Designing a minibinder against a YecA family protein

An acidic protein surface poses an awkward chemical problem. Its carboxylates are well solvated, so a binder that covers them must make up for the water it displaces while also fitting the nonpolar groups between them. The site considered here, on a YecA family protein from Cellvibrionales, is largely helical and mixes many aspartates and glutamates with aliphatic and aromatic side chains.

The target sequence, which may be one domain of the protein, is: MRVNFSELQSFVYELGAQVSPSAFHGFVSGRVTCDPLSIDRLQEVSKKWLALSQDWTSEHEDQFTRFILSVLKNIEDPDFIFIPILPEEGIPLSERLNALGEWCGNYVSGFAEGLRKDFRLTDDASEALEDLSSIAKISLEFDENGERDYVELIEYIRVAVQLIYADLNSTTKRLH

The starting binder, 63 residues long, is: MSEEDEGLSPEERRKRALERFFRPERKGEAEKELEEMAGHPFKNFSDLRKYFRRVFLGEEDEE

Modelled complex:
């Protein structure tokens, strides 16, 4: 089952978290890129990141498991179907661009949290990560090209993520 | 492990994995969309990155 923005929003809301779905998806995506973690370990990391102390119900644990498996499946997919979870097309562009920046910043943060001190990225992967950080830190302005720019940003981010993932997992043959 | 990767150094395996995104037979949907929007192919990630940073971050080409 694909996880969309609305489903993730309901999940974080029910948990009482004060984060956007895009920020959470960015964090998890960055964290799982660096090294494999068990679902239970990712749940612990996510609870801390969400600043939650309450126990999750079995229903919340199942929702989280489906979310994580979706992220892993998409990021490993040979057709490169991974895409940031972002607000729907009908949402104003300024809000979509803000969510995109949040996604990028939290991807970088999640990645940094998982990266081993003794691992050195390739130049391409390091530069891709730097670009994601830059997108998160600048204010993108609208003009008549704003919708096209938004699409181009998303596609660049998809390439960057897949390239970073490949750097950390370069010897693994993909399975179909 | 792939037979193609046997005998390659770790650094060479990583470089090969990263370059596959721009081989014609291996390009994914995102790379193809970016080439269509730019109006030209990209040879490698460095080439794409220079385009992206010039267009969206206002940077002049630097090495």
């Amino acid at each position: 089952m694909r996880v969309n923005f609305s489903e993730l929003q309901s999940f974080v809301y029910e948990l009482g978290a004060q984060v956007s779905p895009s920020a959470f998806h960015g964090f998890v995506s960055g964290r799982v890129t660096c090294d494999p973690l068990s679902i239970d370990r990712l749940q612990e990391v996510s609870k801390k990141w969400l600043a939650l102390s309450q126990d999750w119900t079995s229903e919340h644990e199942d929702q989280f498991t489906r979310f994580i498996l979706s992220v892993l499946k998409n990021i490993e997919d040979p057709d490169f179907i991974f895409i940031p979870i972002l607000p729907e097309e009908g949402i104003p562009l300024s809000e979509r661009l803000n969510a995109l920046g949040e996604w990028c910043g939290n991807y970088v943060s999640g990645f940094a949290e998982g990266l081993r001190k003794d691992f050195r990225l390739t130049d391409d992967a390091s530069e891709a990560l730097e670009d994601l950080s830059s997108i998160a830190k600048i204010s993108l302005e609208f003009d008549e090209n704003g919708e096209r720019d938004y699409v181009e940003l998303i596609e660049y981010i998809r390439v960057a993520v897949q390239l970073i993932y490949a750097d950390l997992n370069s010897t693994t043959k993909r399975l179909h | 492990m792939s037979e193609e990767d046997e005998g390659l150094s770790p650094e060479e395996r990583r470089k090969r994995a990263l370059e596959r995104f721009f081989r014609p037979e291996r390009k994914g949907e995102a790379e193809k969309e970016l080439e269509e929007m730019a109006g030209h192919p990209f040879k490698n990630f460095s080439d794409l990155r220079k385009y992206f940073r010039r267009v969206f971050l206002g940077e002049e080409d630097e090495e």

All structures and binding effects described here are computational predictions, with no experimental measurement behind them. The binder meets the target with three helices. Each variant carries one mutation and is compared with the parent, meaning the best design up to that point.

1. E33K reverses a charge in binder helix 2, where the glutamate lies against target E155. With this mutation, binding is predicted to go up. K33 also rests on E155, while binder R14 loses contact with target T122 and binder E31 with target V159. No new salt bridge appears, so the likely benefit is electrostatic in a looser sense: a positive side chain replaces a negative one beside a carboxylate. The variant becomes the parent.

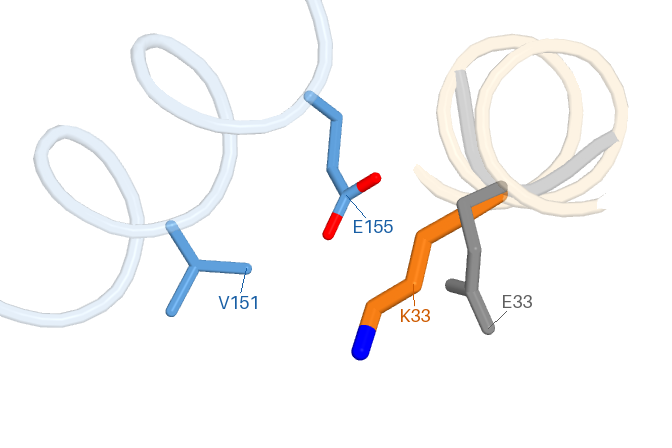
E33K near target V151 and E155, with the old side chain in gray, the new one in orange and target residues in blue. These views use one predicted model apiece and draw its polar contacts as dashes; some don't hold up in repeat predictions, and the text doesn't count them.

2. M37Q alters a helix 2 methionine that touches target R148, V151 and E152 and hydrogen bonds to R148 through its own backbone. The variant is predicted to be strongly affinity-reducing. The complex cannot be modelled reliably, so there are no new contacts to read. Glutamine is about as long as methionine, which suggests that its polar amide is the trouble. The parent keeps M37.

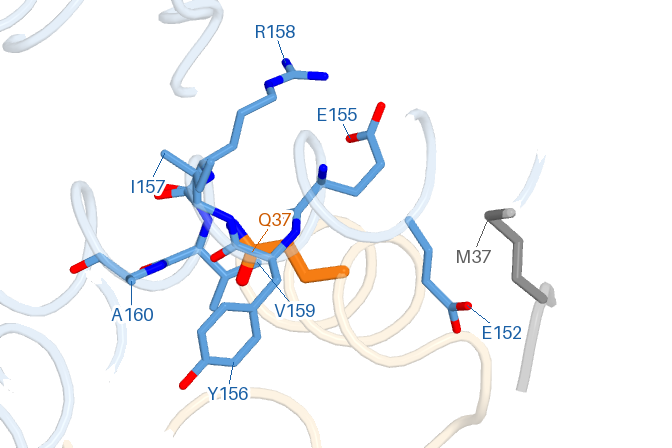
M37Q laid onto the parent's pose, with target E152, E155, Y156 and V159 among the residues drawn.

3. R13F replaces a helix 1 arginine that has no lasting contact with the target. Predicted affinity worsens. F13 does reach target S170, but a small polar residue offers a phenyl ring little to bury itself against, and the binder gives up a positive charge facing an acidic partner. Either could outweigh the added contact, and R13 stays.

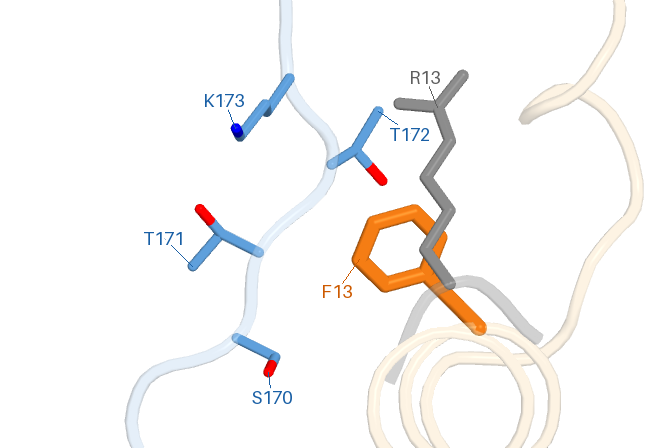
R13F beside target S170, T171, T172 and K173.

4. L57F enlarges a helix 3 residue that sits against target S134 and I138. Binding is expected to rise with this change. F57 has the same partners, and nearby binder R53 gains a hydrogen bond to S134. The ring plausibly covers the nonpolar surface of I138 more fully and may help settle this end of the helix. The mutation joins E33K in the parent.

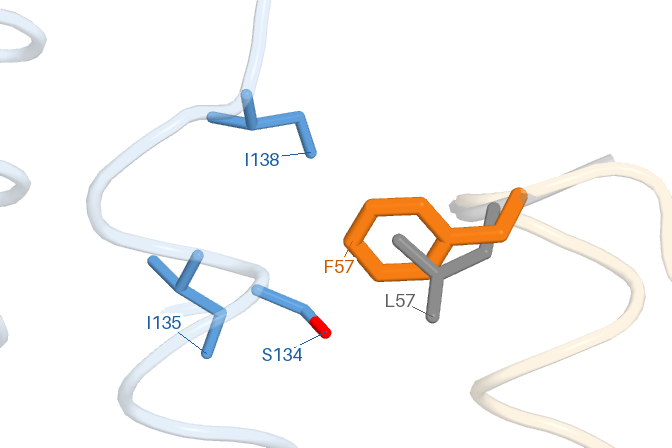
L57F with target S134, I135 and I138.

5. R49A truncates a helix 3 arginine that lies along target E127 and D131 and forms salt bridges with E130 and D131. In the model this is a severely affinity-reducing change, and no dependable placement of the binder emerges. Alanine can neither reach these carboxylates nor offset their charge, so the loss of ion pairing is the probable cause. R49 is retained.

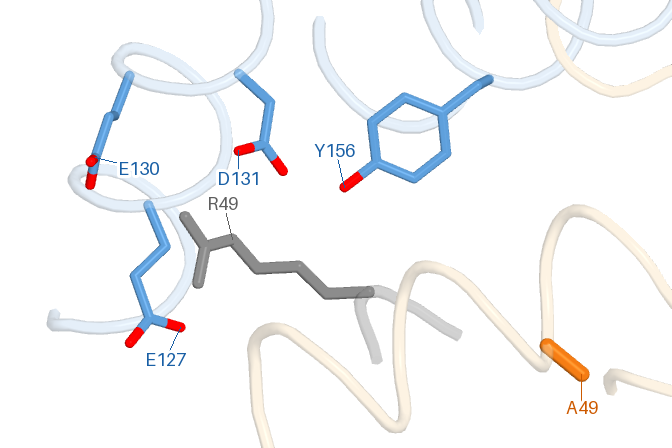
R49A overlaid on the parent's pose, near target E127, E130, D131 and Y156.

6. A30W puts the largest side chain at a helix 2 position where alanine touches target R158. Computed affinity worsens sharply, and the binder's position on the target becomes uncertain. Tryptophan can stack favorably on arginine, but it needs room to do so. A methyl group already in contact suggests that the backbone is too close to admit an indole. The parent keeps A30.

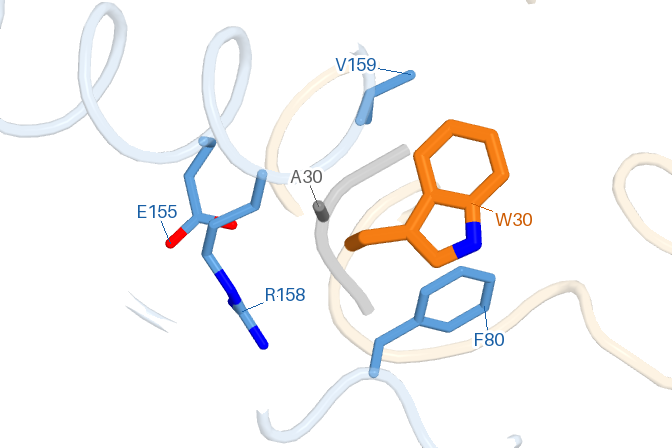
A30W among target F80, E155, R158 and V159.

7. L18T shortens a helix 1 leucine that contacts target T122, L163, A166 and D167. Predicted binding stays about flat. T18 still meets L163 and D167 but no longer reaches T122 or A166. Those lost contacts apparently matter little, or threonine's polarity compensates in this partly polar neighborhood. With nothing gained, L18 remains.

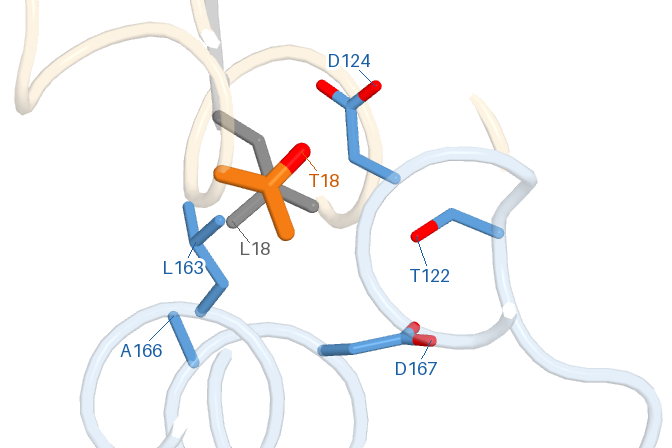
L18T with target T122, D124, L163, A166 and D167.

8. F52W expands a helix 3 ring that nestles among target D131, I135, L153 and Y156. The model treats this as a heavily affinity-reducing change. The binder shifts, and W52 keeps only Y156. Binder R14 also leaves target F119, binder Y51 loses its packing against target E152, and the R53 hydrogen bond to S134 disappears. The pocket seems unable to take the larger ring without displacing the rest of the interface, so F52 stays.

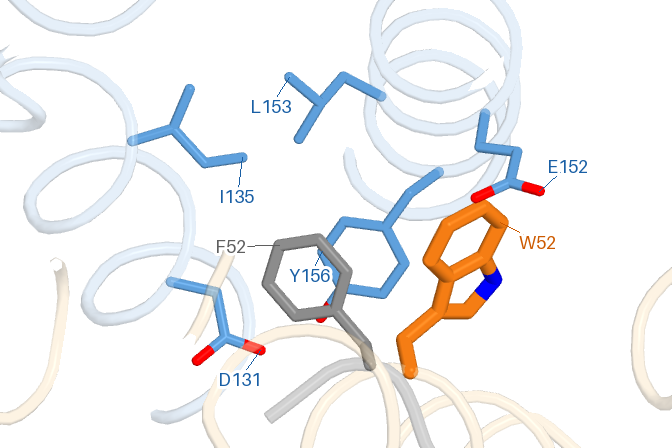
F52W with target D131, I135, E152, L153 and Y156.

9. E31M exchanges a helix 2 glutamate that only grazes target V159. Modelled affinity improves. M31 makes proper contact with V159, while binder F45 trades its own contact with that valine for one with target E127. A flexible nonpolar chain probably suits valine better than a carboxylate does, and removing another negative charge may help as well. The parent now carries E33K, L57F and E31M.

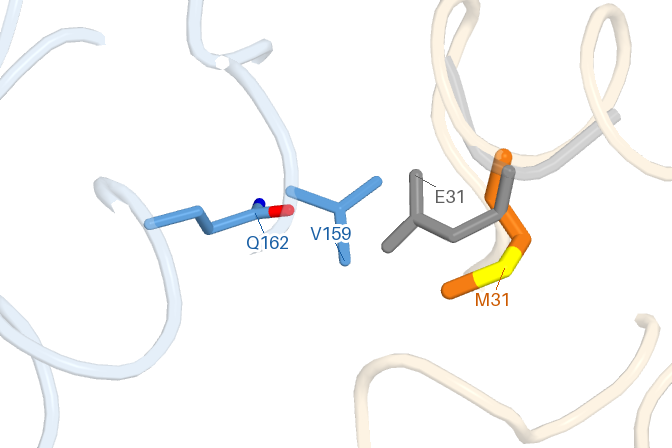
E31M beside target V159 and Q162.

10. R53D reverses the charge of a helix 3 arginine that pairs with target D131 and hydrogen bonds to S134. With aspartate here, binding is predicted to fall steeply. D53 puts a negative charge close to D131, and the disturbance spreads: binder R49 swaps its salt bridge with E130 for one with E127 and no longer lies against D131, while binder L34 loses target V159. Turning an attraction into a repulsion is the likely explanation. R53 is kept.

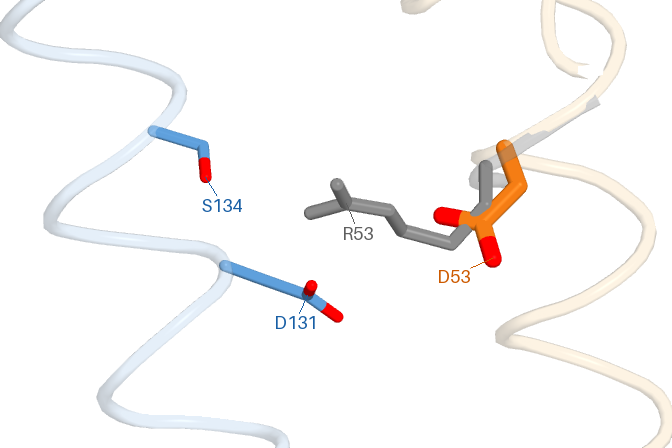
R53D near target D131 and S134.

11. E25Q neutralizes a glutamate in a binder loop that makes no persistent contact with the target. The variant is computed to be roughly affinity-neutral. Q25 also stays clear of the target. Removing negative charge therefore does not seem to help everywhere, and its distance from the interface probably matters. The parent is unchanged.

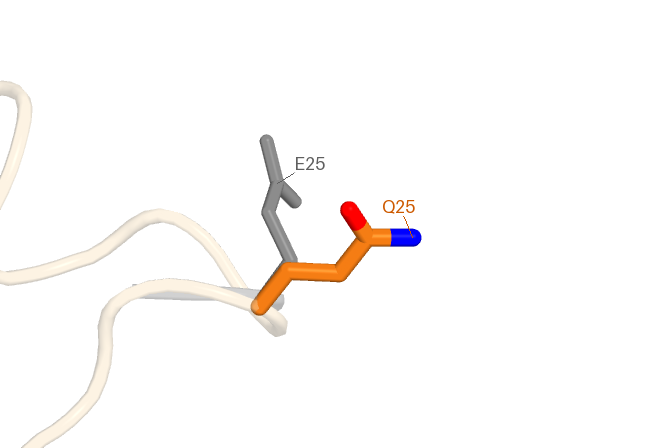
E25Q, with no target residue close enough to be drawn.

12. R49K keeps the positive charge at the helix 3 position that rests on target E127 and D131 and bridges to E130 and D131. Predicted affinity declines. K49 pairs with target D124 and E127 instead. Helix 1 rearranges too: binder R14 gains a salt bridge to D124 but loses target F119 and its hydrogen bond to the R120 backbone, L18 leaves T122, and R13 and F21 pick up target S170 and F80, respectively. Lysine costs less than alanine, so charge appears useful, but arginine's longer reach and broad guanidinium group seem better matched to E130 and D131. R49 stays.

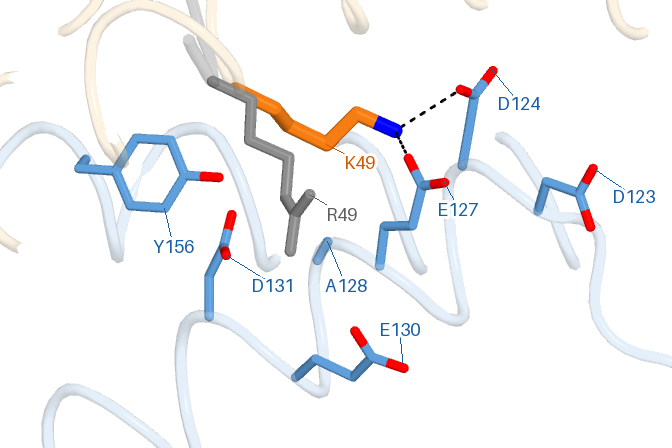
R49K with target D124, E127, E130 and D131 among the residues drawn.

13. M37L puts a branched hydrocarbon in place of the methionine that meets target R148, V151 and E152. Binding is expected to hold about level. L37 preserves the backbone hydrogen bond and the contacts with R148 and E152, losing only V151. Set beside M37Q, this suggests that the position needs nonpolar character more than methionine's exact shape. The parent retains M37.

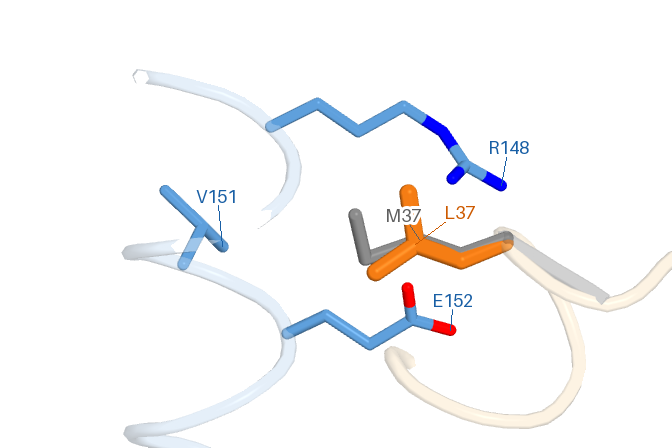
M37L against target R148, V151 and E152.

14. K33R substitutes another base for the helix 2 lysine resting on target E155. The change is close to affinity-neutral in the model. R33 touches E155 just as lysine does. Both bases serve where glutamate does less well, consistent with a position that responds to charge rather than precise geometry. K33 is carried on.

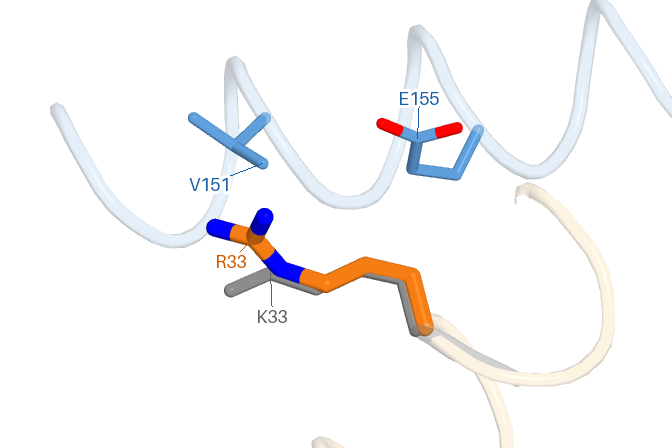
K33R near target V151 and E155.

15. E29L removes the helix 2 glutamate that forms a salt bridge with target R158. Predicted affinity is about maintained. L29 finds no stable partner, and binder R14 loses contact with target T171. The salt bridge evidently contributes little on balance, perhaps because an exposed ion pair competes with water. E29 remains in the parent.

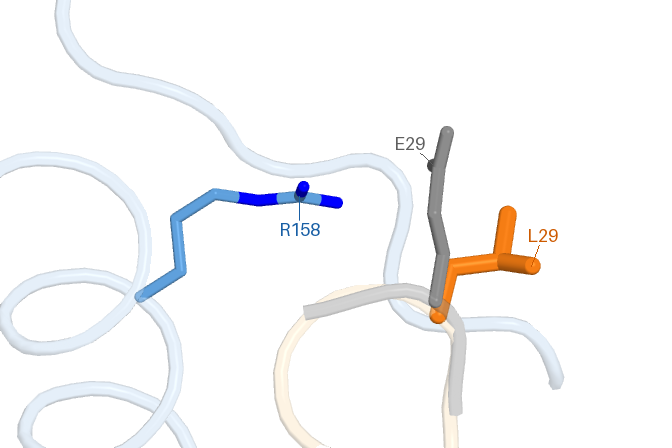
E29L beside target R158.

16. F52E places a carboxylate where the helix 3 ring contacts target D131, I135, L153 and Y156. With this mutation, computed binding drops greatly. E52 touches Y156 and sits against the like charge of target E152, without reaching I135 or L153. Binder R49 gains a salt bridge to E127, but R14 loses F119, R53 its hydrogen bond to S134, and F56 its contact with I138. Lost nonpolar packing and added repulsion probably act together. F52 is kept.

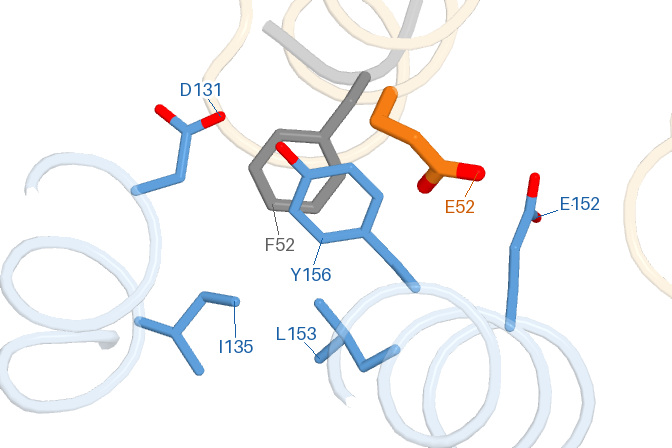
F52E among target D131, I135, E152, L153 and Y156.

17. Y51W changes a helix 3 tyrosine that both lies against target E152 and hydrogen bonds to it. The variant is predicted to be essentially affinity-neutral. W51 keeps the packing without the hydrogen bond, and binder L34 gains contact with E152 while losing V159. An aromatic face seems sufficient here, with the hydroxyl dispensable. The parent keeps Y51.

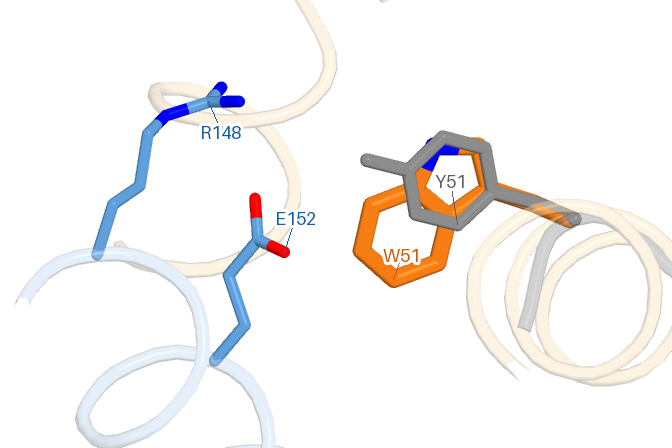
Y51W with target R148 and E152.

18. L34Y introduces a larger, partly polar side chain where a helix 2 leucine touches target E155, Y156 and V159. Modelled affinity worsens. Y34 hydrogen bonds to target E152 and keeps E155 and Y156, but it loses V159, and binder Y51 no longer lies against E152. The new hydrogen bond apparently does not repay the disrupted packing. L34 stays.

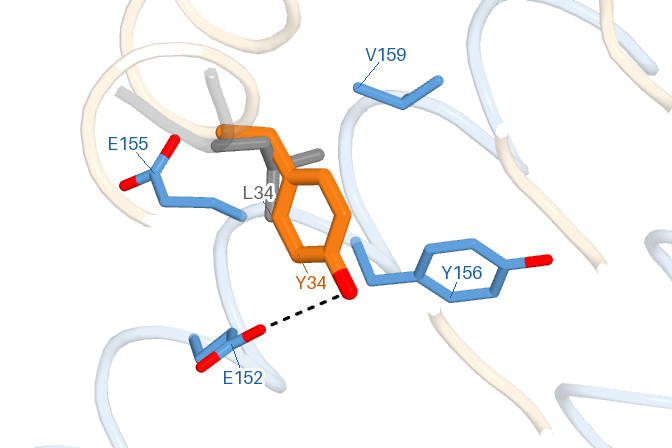
L34Y with target E152, E155, Y156 and V159.

19. F52N puts a small neutral amide in place of the ring lodged among target D131, I135, L153 and Y156. Binding is predicted to go down by a wide margin. N52 touches only Y156, binder R14 loses T171, and the R53 hydrogen bond to S134 is again absent. Asparagine has no charge, so repulsion cannot be the whole story at this position. Tryptophan, glutamate and asparagine all lose I135 and L153, which points to phenylalanine's fit against these nonpolar residues. F52 is retained.

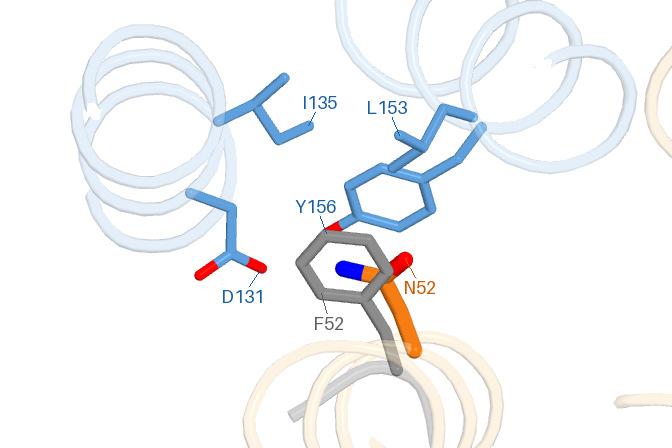
F52N with target D131, I135, L153 and Y156.

The best design overall is variant 9, which combines E31M, E33K and L57F. Its interface is modelled with confidence, and it is predicted to bind far better than the starting design.

Its sequence is: MSEEDEGLSPEERRKRALERFFRPERKGEAMKKLEEMAGHPFKNFSDLRKYFRRVFFGEEDEE

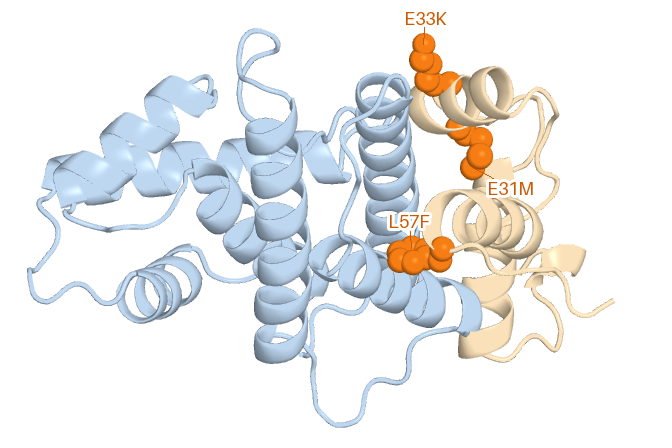
The whole final complex, with the target in pale blue, the binder in pale orange and the side chains that differ from the start as orange spheres.

For this target, the predictions favor a closely fitted nonpolar core bordered by positive charge. Binder helix 3 supplies much of both. Position 52 wants phenylalanine against target I135, L153 and Y156, while positions 49 and 53 want arginine facing the acidic patch around E130 and D131. At position 57, phenylalanine is preferred to leucine beside I138.

On binder helix 2, the predictions favor a small residue at 30 next to target R158, methionine at 31 against V159, either lysine or arginine at 33 beside E155, leucine at 34, and a nonpolar chain such as methionine or leucine at 37. Binder positions 18, 25, 29 and 51 tolerate the substitutions tried. Binder R14, F21, F45 and F56 also contact the target but are never mutated, so their preferences remain unknown.

The changes to avoid, by these predictions, are acidic side chains near target D131 and E152, polar replacements at binder positions 37 and 52, extra bulk at 30, 34 and 52, and phenylalanine in place of R13. A new contact or hydrogen bond is not enough in itself, especially when it comes at the expense of packing already in place.